# A nanobody against a Phycisphaerales helix-turn-helix protein

A cysteine in a short loop at the end of a helix marks this site on the HTH cro/C1-type domain-containing protein from a Phycisphaerales bacterium. The binder was a 121-residue nanobody (VHH), numbered sequentially along its chain. Nothing here was measured: every structure and effect is a prediction.

Target sequence, possibly one domain of the protein: MTVSEQLRKAIEDCGLSRFELAKRSGVAESVLSRFVVSGRELRSGNLDQLCKTLGLRLAPAKPAKRGKGQ

Starting nanobody: QVQLVESGGGLVQPGGSLRLSCAASGIISSINIGGWYRQAPGKQRELVARSWADGDLEYADSVKGRFTISRDNDKSTVYLQMNSLKPEDTAVYYCNILAYSRGTFRIVASWGQGTQVTVSS

Predicted structure:
Amino acid sequence: MTVSEQLRKAIEDCGLSRFELAKRSGVAESVLSRFVVSGRELRSGNLDQLCKTLGLRLAPAKPAKRGKGQ
Amino acid sequence: QVQLVESGGGLVQPGGSLRLSCAASGIISSINIGGWYRQAPGKQRELVARSWADGDLEYADSVKGRFTISRDNDKSTVYLQMNSLKPEDTAVYYCNILAYSRGTFRIVASWGQGTQVTVSS
């Protein structure tokens, strides 16, 4: 799974409403909806804010491959 | 893949206390966000308490001062201490987490099966 696919699934399944996540992260609800529902990409600034809010960070892929948030 | 096991529910008199536990079975590194929700028959599921990734705690207004969320990352467990219980607290209580799986470095979000809390009037 790509970073984007993992993040979409986490947003869908983590018990947070779009309103709650938007309020906490500062990422507009419309941006979240397009990302999750329509599969649109996130700008890196929005990705950073979502990951900060959810406590997520990049981890190395196995074997020794670095994960990327784009 | 990660399963949550909820426990600690039961029947209690008004004013009583219960401690709910939500233990993650499987391999996780830590719980990023942990939350307790509840659902009474015929009602929508509502947030009771949440522990945010930065350590901030959030409570529904109806439970503030009576309930305390906490977690033990060493045991991969989220707790809900419920004091001064009232009949309106009667519901099925669900745990939800956001975490990493250690073995795959994959983000997981998971719900428990629920535990019944009944406060008899």
């Amino acid at each position: 799974m790509t970073v984007s696919e993992q993040l979409r699934k986490a947003i869908e399944d983590c018990g947070l409403s779009r309103f709650e996540l938007a309020k906490r992260s500062g990422v507009a609800e419309s941006v979240l909806s397009r990302f999750v529902v329509s599969g649109r990409e996130l700008r890196s600034g929005n990705l950073d804010q979502l990951c900060k809010t959810l406590g997520l960070r990049l981890a190395p892929a196995k074997p020794a491959k670095r994960g990327k948030g784009q | 893949q990660v399963q949550l096991v909820e426990s600690g529910g039961g029947l209690v008199q008004p004013g009583g206390s219960l401690r709910l536990s939500c233990a993650a079975s499987g391999i996780i590194s830590s719980i990023n966000i942990g939350g307790w929700y509840r659902q009474a028959p015929g009602k929508q599921r509502e947030l009771v308490a949440r522990s945010w990734a930065d350590g901030d705690l959030e409570y529904a207004d109806s439970v503030k001062g009576r309930f305390t969320i906490s977690r033990d990352n060493d045991k991969s467990t989220v707790y809900l201490q419920m004091n001064s219980l009232k009949p309106e607290d009667t519901a099925v209580y669900y745990c939800n987490i956001l975490a990493y799986s250690r073995g795959t470095f994959r983000i997981v979000a998971s719900w428990g099966q629920g535990t019944q809390v009944t406060v008899s009037s």

Each mutant was built on the best design so far, called the template, and compared with it. All mutations were in the binder.

## CDR2 and the helix carrying target E20 and R24

W52Y replaced a tryptophan that rested against target L16, R24 and T53. Our calculations indicated that it disfavored complex formation. Of those partners the tyrosine kept only R24, and although binder R50 gained a hydrogen bond to the target G15 backbone, binder N96, A109 and W111 lost contacts at target D13 and C14. In this template, the smaller ring may have let the binder shift.

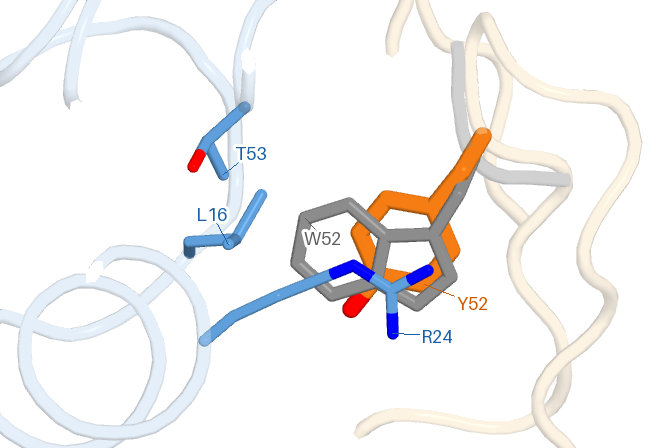
W52Y beside target L16, R24 and T53, with the old side chain gray, the new one orange and target residues blue. In every panel, a dashed line is a polar contact in that particular model; the description keeps to bonds found in a majority of the models.

E58W removed a glutamate lying close to the like-charged target E20. It likely made the nanobody a far looser binder than the template. No reliable binding pose emerged, so any relief of repulsion was perhaps outweighed by the bulk of tryptophan.

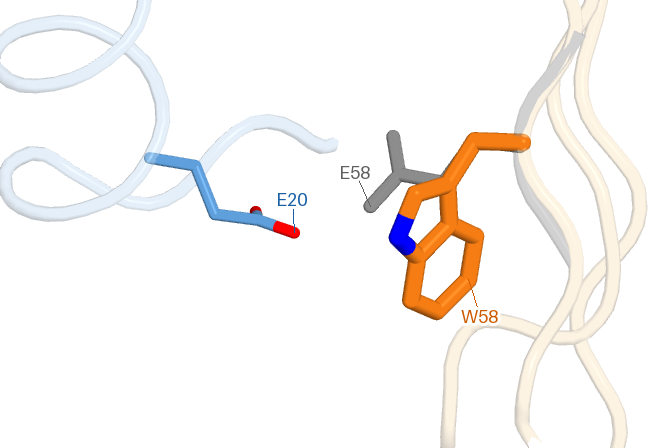
E58W near target E20, overlaid on the template's pose.

## CDR3 from base to tip

F105L changed a phenylalanine that lay against target A59 and K62. Under this mutation, the modelled interface became neither stronger nor weaker. The leucine only grazed target A61 and P63, suggesting that the ring's packing contributed little.

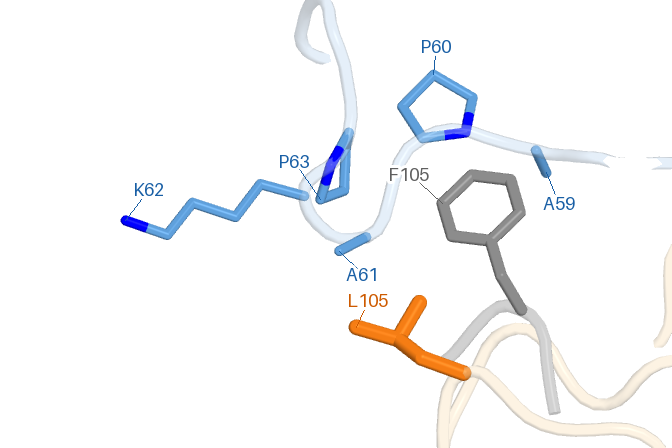
F105L beside target A59 through P63.

N96H replaced an asparagine that hydrogen-bonded to the backbone of target D13 and packed against C14. Checked in silico, it looked like a large downgrade. Histidine kept those contacts, but binder Y37 lost its packing on target G15, A109 lost target C14, and I107 lost its backbone hydrogen bond to target Q6. The ring probably fitted poorly enough to displace its neighbors.

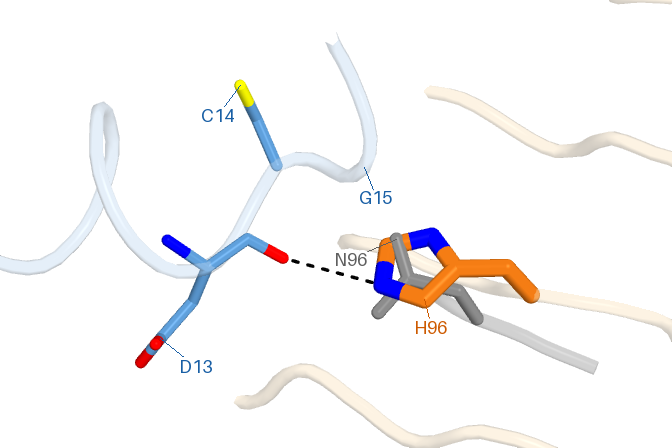
N96H against target D13, C14 and G15.

G103D altered a glycine with no lasting target contact. Predicted affinity held. The aspartate also stayed clear of the target, which probably explains the tolerance.

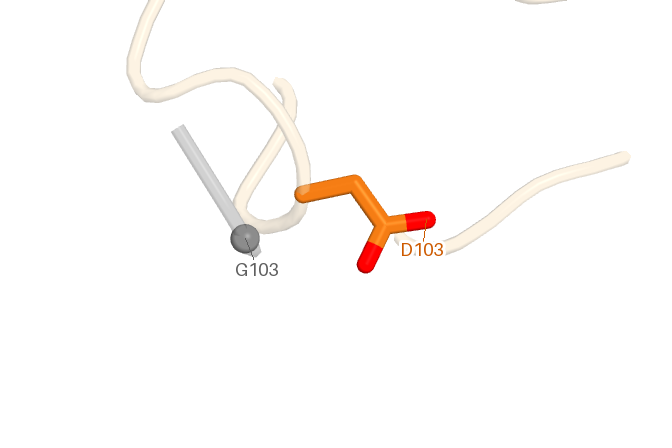
G103D, with no target residue close enough to draw.

## Across the three CDRs

D54N/R106I changed an aspartate salt-bridged to target R24 and an arginine resting on target M1. Our calculations indicated that the pair disfavored binding. N54 offered R24 a neutral hydrogen bond, while I106 only brushed target Q6. Either the lost charge pairing or the lost packing could have been responsible.

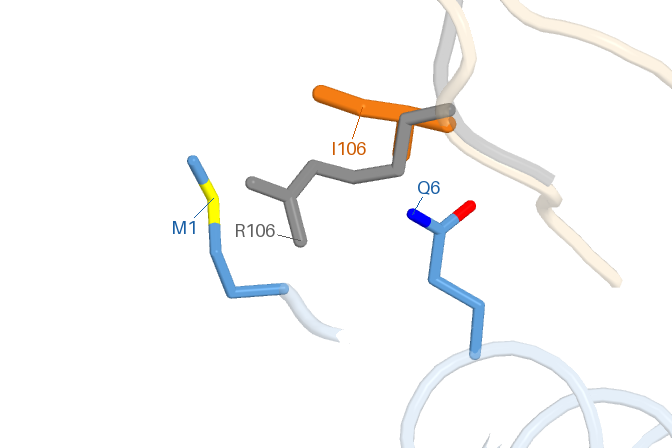
R106I near target M1 and Q6.

I33T/E58H/N96L changed an isoleucine packed against target L54, the glutamate near target E20 and the asparagine at target D13 and C14. The mutant was likely a much looser binder. It had no dependable pose to inspect. Threonine offers less nonpolar surface and leucine has no hydrogen-bonding side chain, but the effects could not be separated.

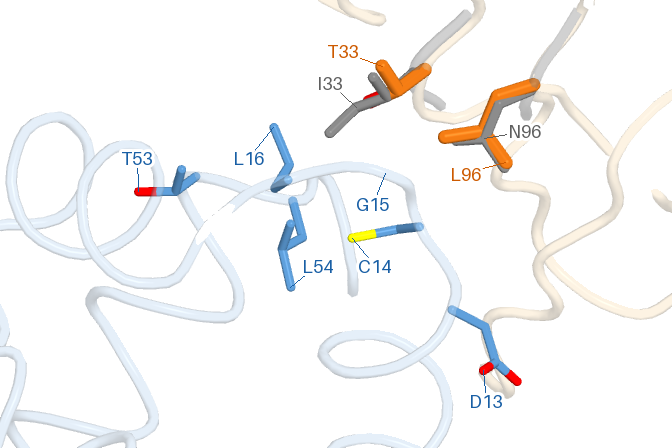
I33T and N96L overlaid on the template's pose, with target D13 through L16, T53 and L54.

A53Y/R106F/I107P replaced an alanine that skimmed target T53, L54 and G55, the arginine on target M1, and an isoleucine that packed against target Q6 and L56 and made a backbone hydrogen bond to Q6. Under these mutations, the modelled interface became stronger, and the mutant became the template.

Y53 covered target L54 and G55 and hydrogen-bonded to the K52 backbone. F106 lay against target Q6, while P107 kept L56 but gave up the hydrogen bond. Binder E58 was also no longer close to target E20. Filling the space beside the alanine plausibly helped, and proline may have stiffened CDR3, though no mutation was tested alone.

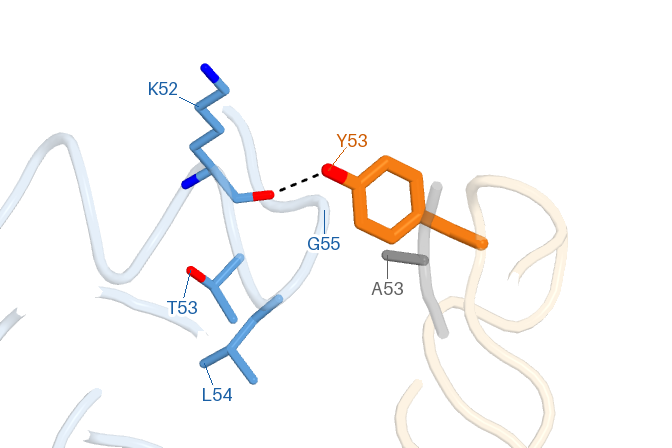
A53Y beside target K52, T53, L54 and G55.

N96D/F105I/P107I changed the asparagine at target D13 and C14, the phenylalanine on target K62 and the proline on target L56. In silico, this looked like a severe downgrade, and no convincing pose was found. Isoleucine had already been tolerated at 107, as had leucine at 105, so suspicion fell on D96. Its carboxylate could not donate a hydrogen bond and would sit near the acidic target D13.

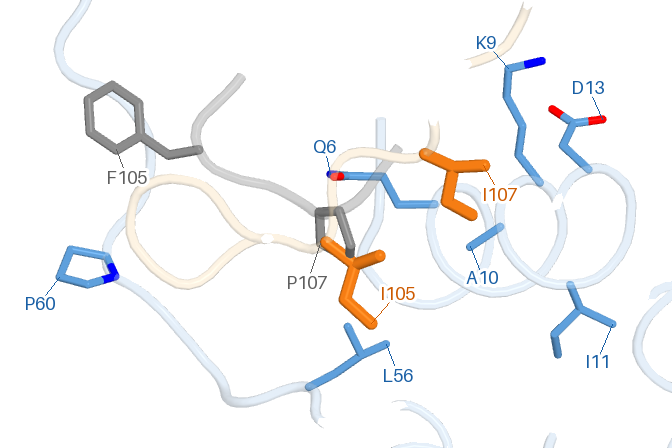
F105I and P107I overlaid on the template's pose, with target Q6, K9, A10, I11, D13, L56 and P60.

## The target loops at C14 and L56

Y53S/N96L removed the tyrosine that engaged target K52, L54 and G55, along with the asparagine at target D13 and C14. As a result, predicted affinity fell sharply. S53 made only glancing contact, L96 kept C14 but lost the D13 hydrogen bond, and binder E58 again approached target E20. Losing backbone recognition at separate parts of the site probably compounded the cost.

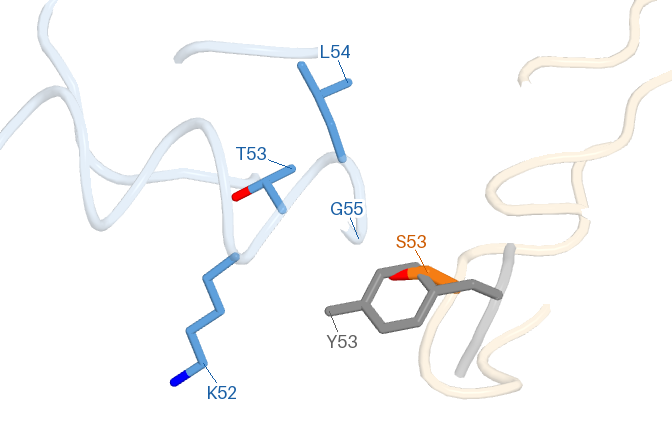
Y53S beside target K52 through G55.

D54E/Y100G lengthened the aspartate paired with target R24 and removed a tyrosine that packed against target L56 and hydrogen-bonded to the R57 backbone. Our calculations indicated that this disfavored complex formation. E54 only grazed target R24 and K52, G100 had no stable contact, and binder Y53 lost its hydrogen bond. Binder E58 also neared target E20. New packing by binder N32 on target G55 and P107 on target A10 apparently could not compensate.

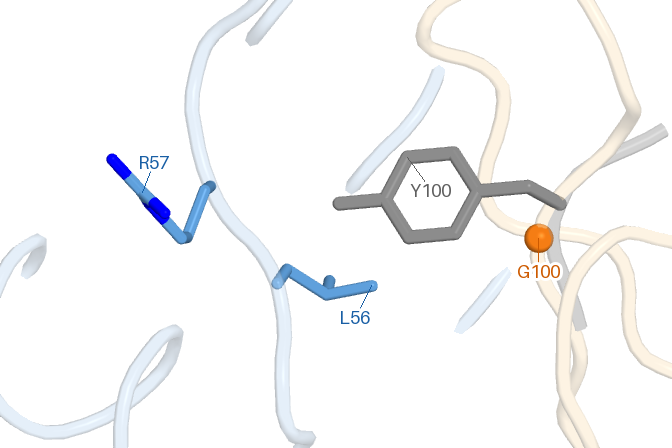
Y100G beside target L56 and R57.

## CDR1 and the target's tail

I28T/G103D changed an isoleucine with no persistent target contact and a glycine whose backbone, in this template, hydrogen-bonded to target K62. The pair likely made a tighter binder and was carried forward. T28 stayed off the target, D103 lightly touched K62, and the backbone of binder R102 now bonded to that lysine. A negative charge may suit the target's basic tail, but G103D alone had been neutral earlier, and the contacts did not clearly explain the gain.

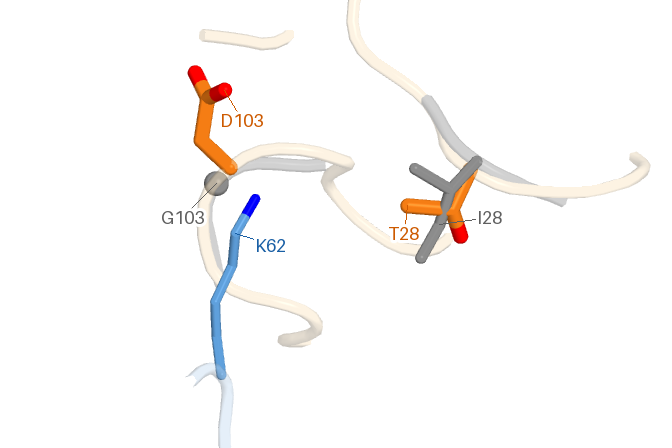
G103D and I28T, with target K62.

## Around target L16, E20 and R24

R50G/D54E/F105K changed an arginine that packed against target L16 and salt-bridged to E20, the aspartate at target R24 and the phenylalanine on target K62. Under these mutations, the interface was predicted to become far weaker. The pose was too uncertain to interpret. Glycine could supply neither of the arginine's interactions, and K105 may have been repelled by the basic tail.

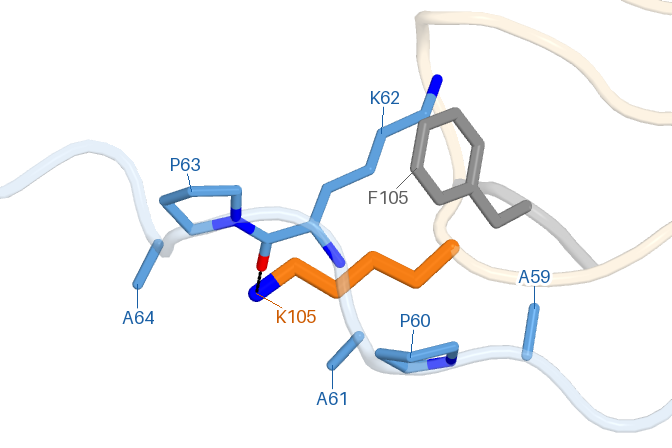
F105K beside target A59 through A64.

I33T/R50K/D54S altered the isoleucine on target L54, the arginine at target L16 and E20, and the aspartate at target R24. Checked in silico, it looked like a major downgrade. Again no pose could be trusted. Lysine preserved the charge but lacks arginine's flat, multi-donor head, and the accompanying losses of nonpolar surface and negative charge could have mattered as much.

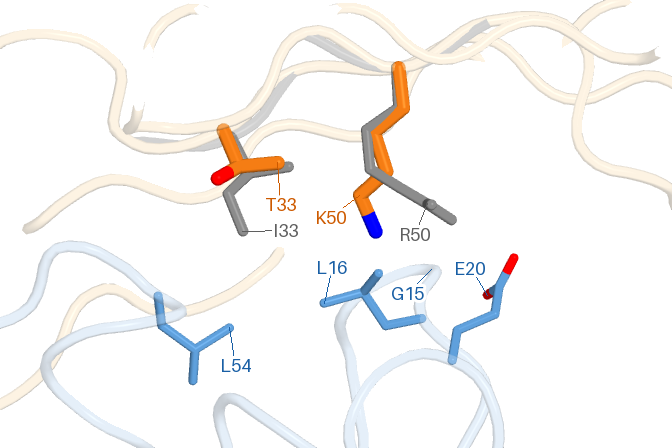
R50K and I33T overlaid on the template's pose, with target G15, L16, E20 and L54.

R50Y/Y100R replaced the same arginine and the tyrosine at target L56 and R57. As a result, computed affinity dropped steeply, with no well-defined pose. Y50 could not form a salt bridge with target E20, and R100 would bring a positive charge near target R57. Either could have contributed.

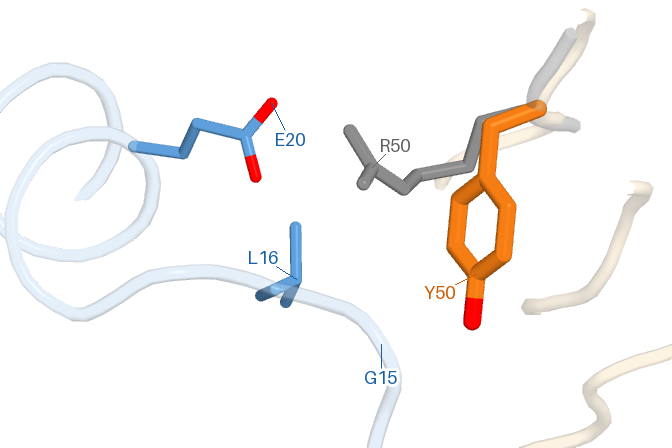
R50Y overlaid on the template's pose, with target G15, L16 and E20.

W52Y was tried on the current template, where the tryptophan still lay against target L16, R24 and T53. Our calculations indicated that it favored complex formation, and it became the template.

Y52 again kept only R24, and binder R50 again bonded to the target G15 backbone. This time the contacts at target D13 and C14 survived, binder I33 reached target L16, and N96 added packing on target G15. Binder D54 lost its salt bridge to target R24, and D56 lost its packing there. The intervening mutations, perhaps the neighboring Y53, may have let the binder settle around the smaller ring instead of slipping.

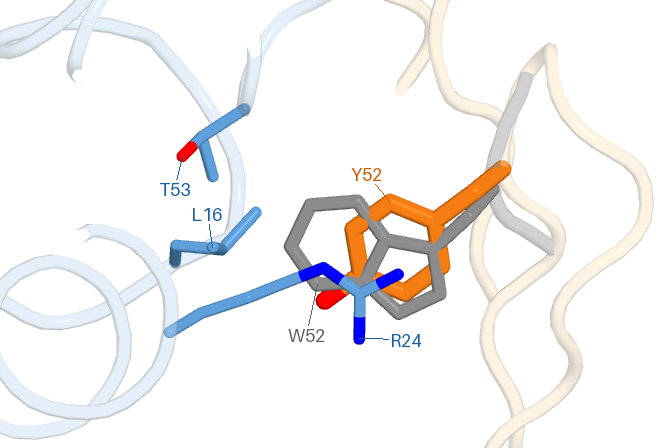
W52Y beside target L16, R24 and T53.

## The CDR3 face

N96L/Y100F/P107N changed the asparagine, now hydrogen-bonded to the target D13 and G15 backbones and packed against C14 and G15, the tyrosine at target L56 and R57, and the proline on target Q6 and L56. The mutant was likely a far looser binder. L96 retained only target C14, F100 moved to A59, and N107 kept only L56. Binder N32, I33 and A109 also lost contacts, and E58 neared target E20 again. Removing polar anchors probably unseated the wider interface.

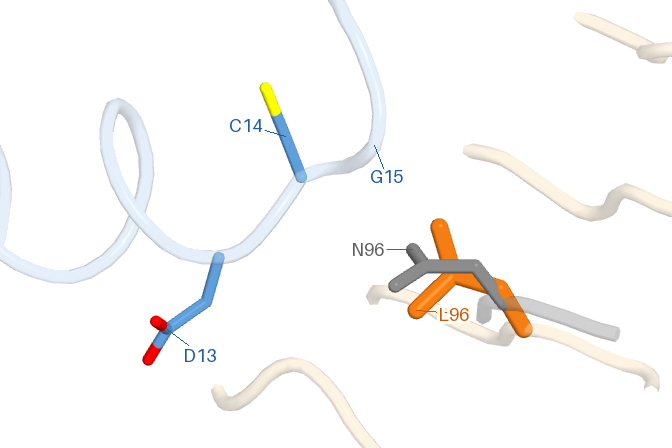
N96L against target D13, C14 and G15.

## The whole interface

The best design carried I28T/W52Y/A53Y/G103D/R106F/I107P. It was predicted to bind far better than the start, with a confidently modelled interface.

Final nanobody: QVQLVESGGGLVQPGGSLRLSCAASGITSSINIGGWYRQAPGKQRELVARSYYDGDLEYADSVKGRFTISRDNDKSTVYLQMNSLKPEDTAVYYCNILAYSRDTFFPVASWGQGTQVTVSS

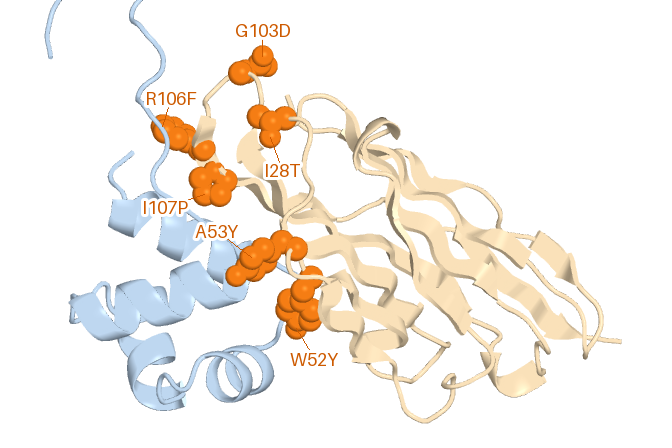
The final complex, with the target pale blue, the binder pale orange and side chains that differ from the start as orange spheres.

The predictions favored a binder that hydrogen-bonds to the target's exposed backbone. At target D13 to G15, this meant a compact, neutral amide at binder 96, supported by framework Y37 and W111. Every mutant lacking N96 fared far worse, although only histidine was tested alone. Along target K52 to R57, the favored arrangement was binder Y53 and Y100, which combined packing with hydrogen bonds, alongside polar N32 and nonpolar I33 and L98.

At target E20 and R24, the models favored complementary charges from binder R50 and D56, though R50 was only changed in combination and D56 never was. The preferred aromatic at binder 52 depended on its surroundings, with tyrosine ahead only in the later template. Binder F106 and P107 covered target M1, Q6 and L56, while 103 tolerated aspartate and 105 tolerated leucine. The predictions argued against replacing N96, placing tryptophan at 58, or using combinations that strip away R50, Y53 or Y100.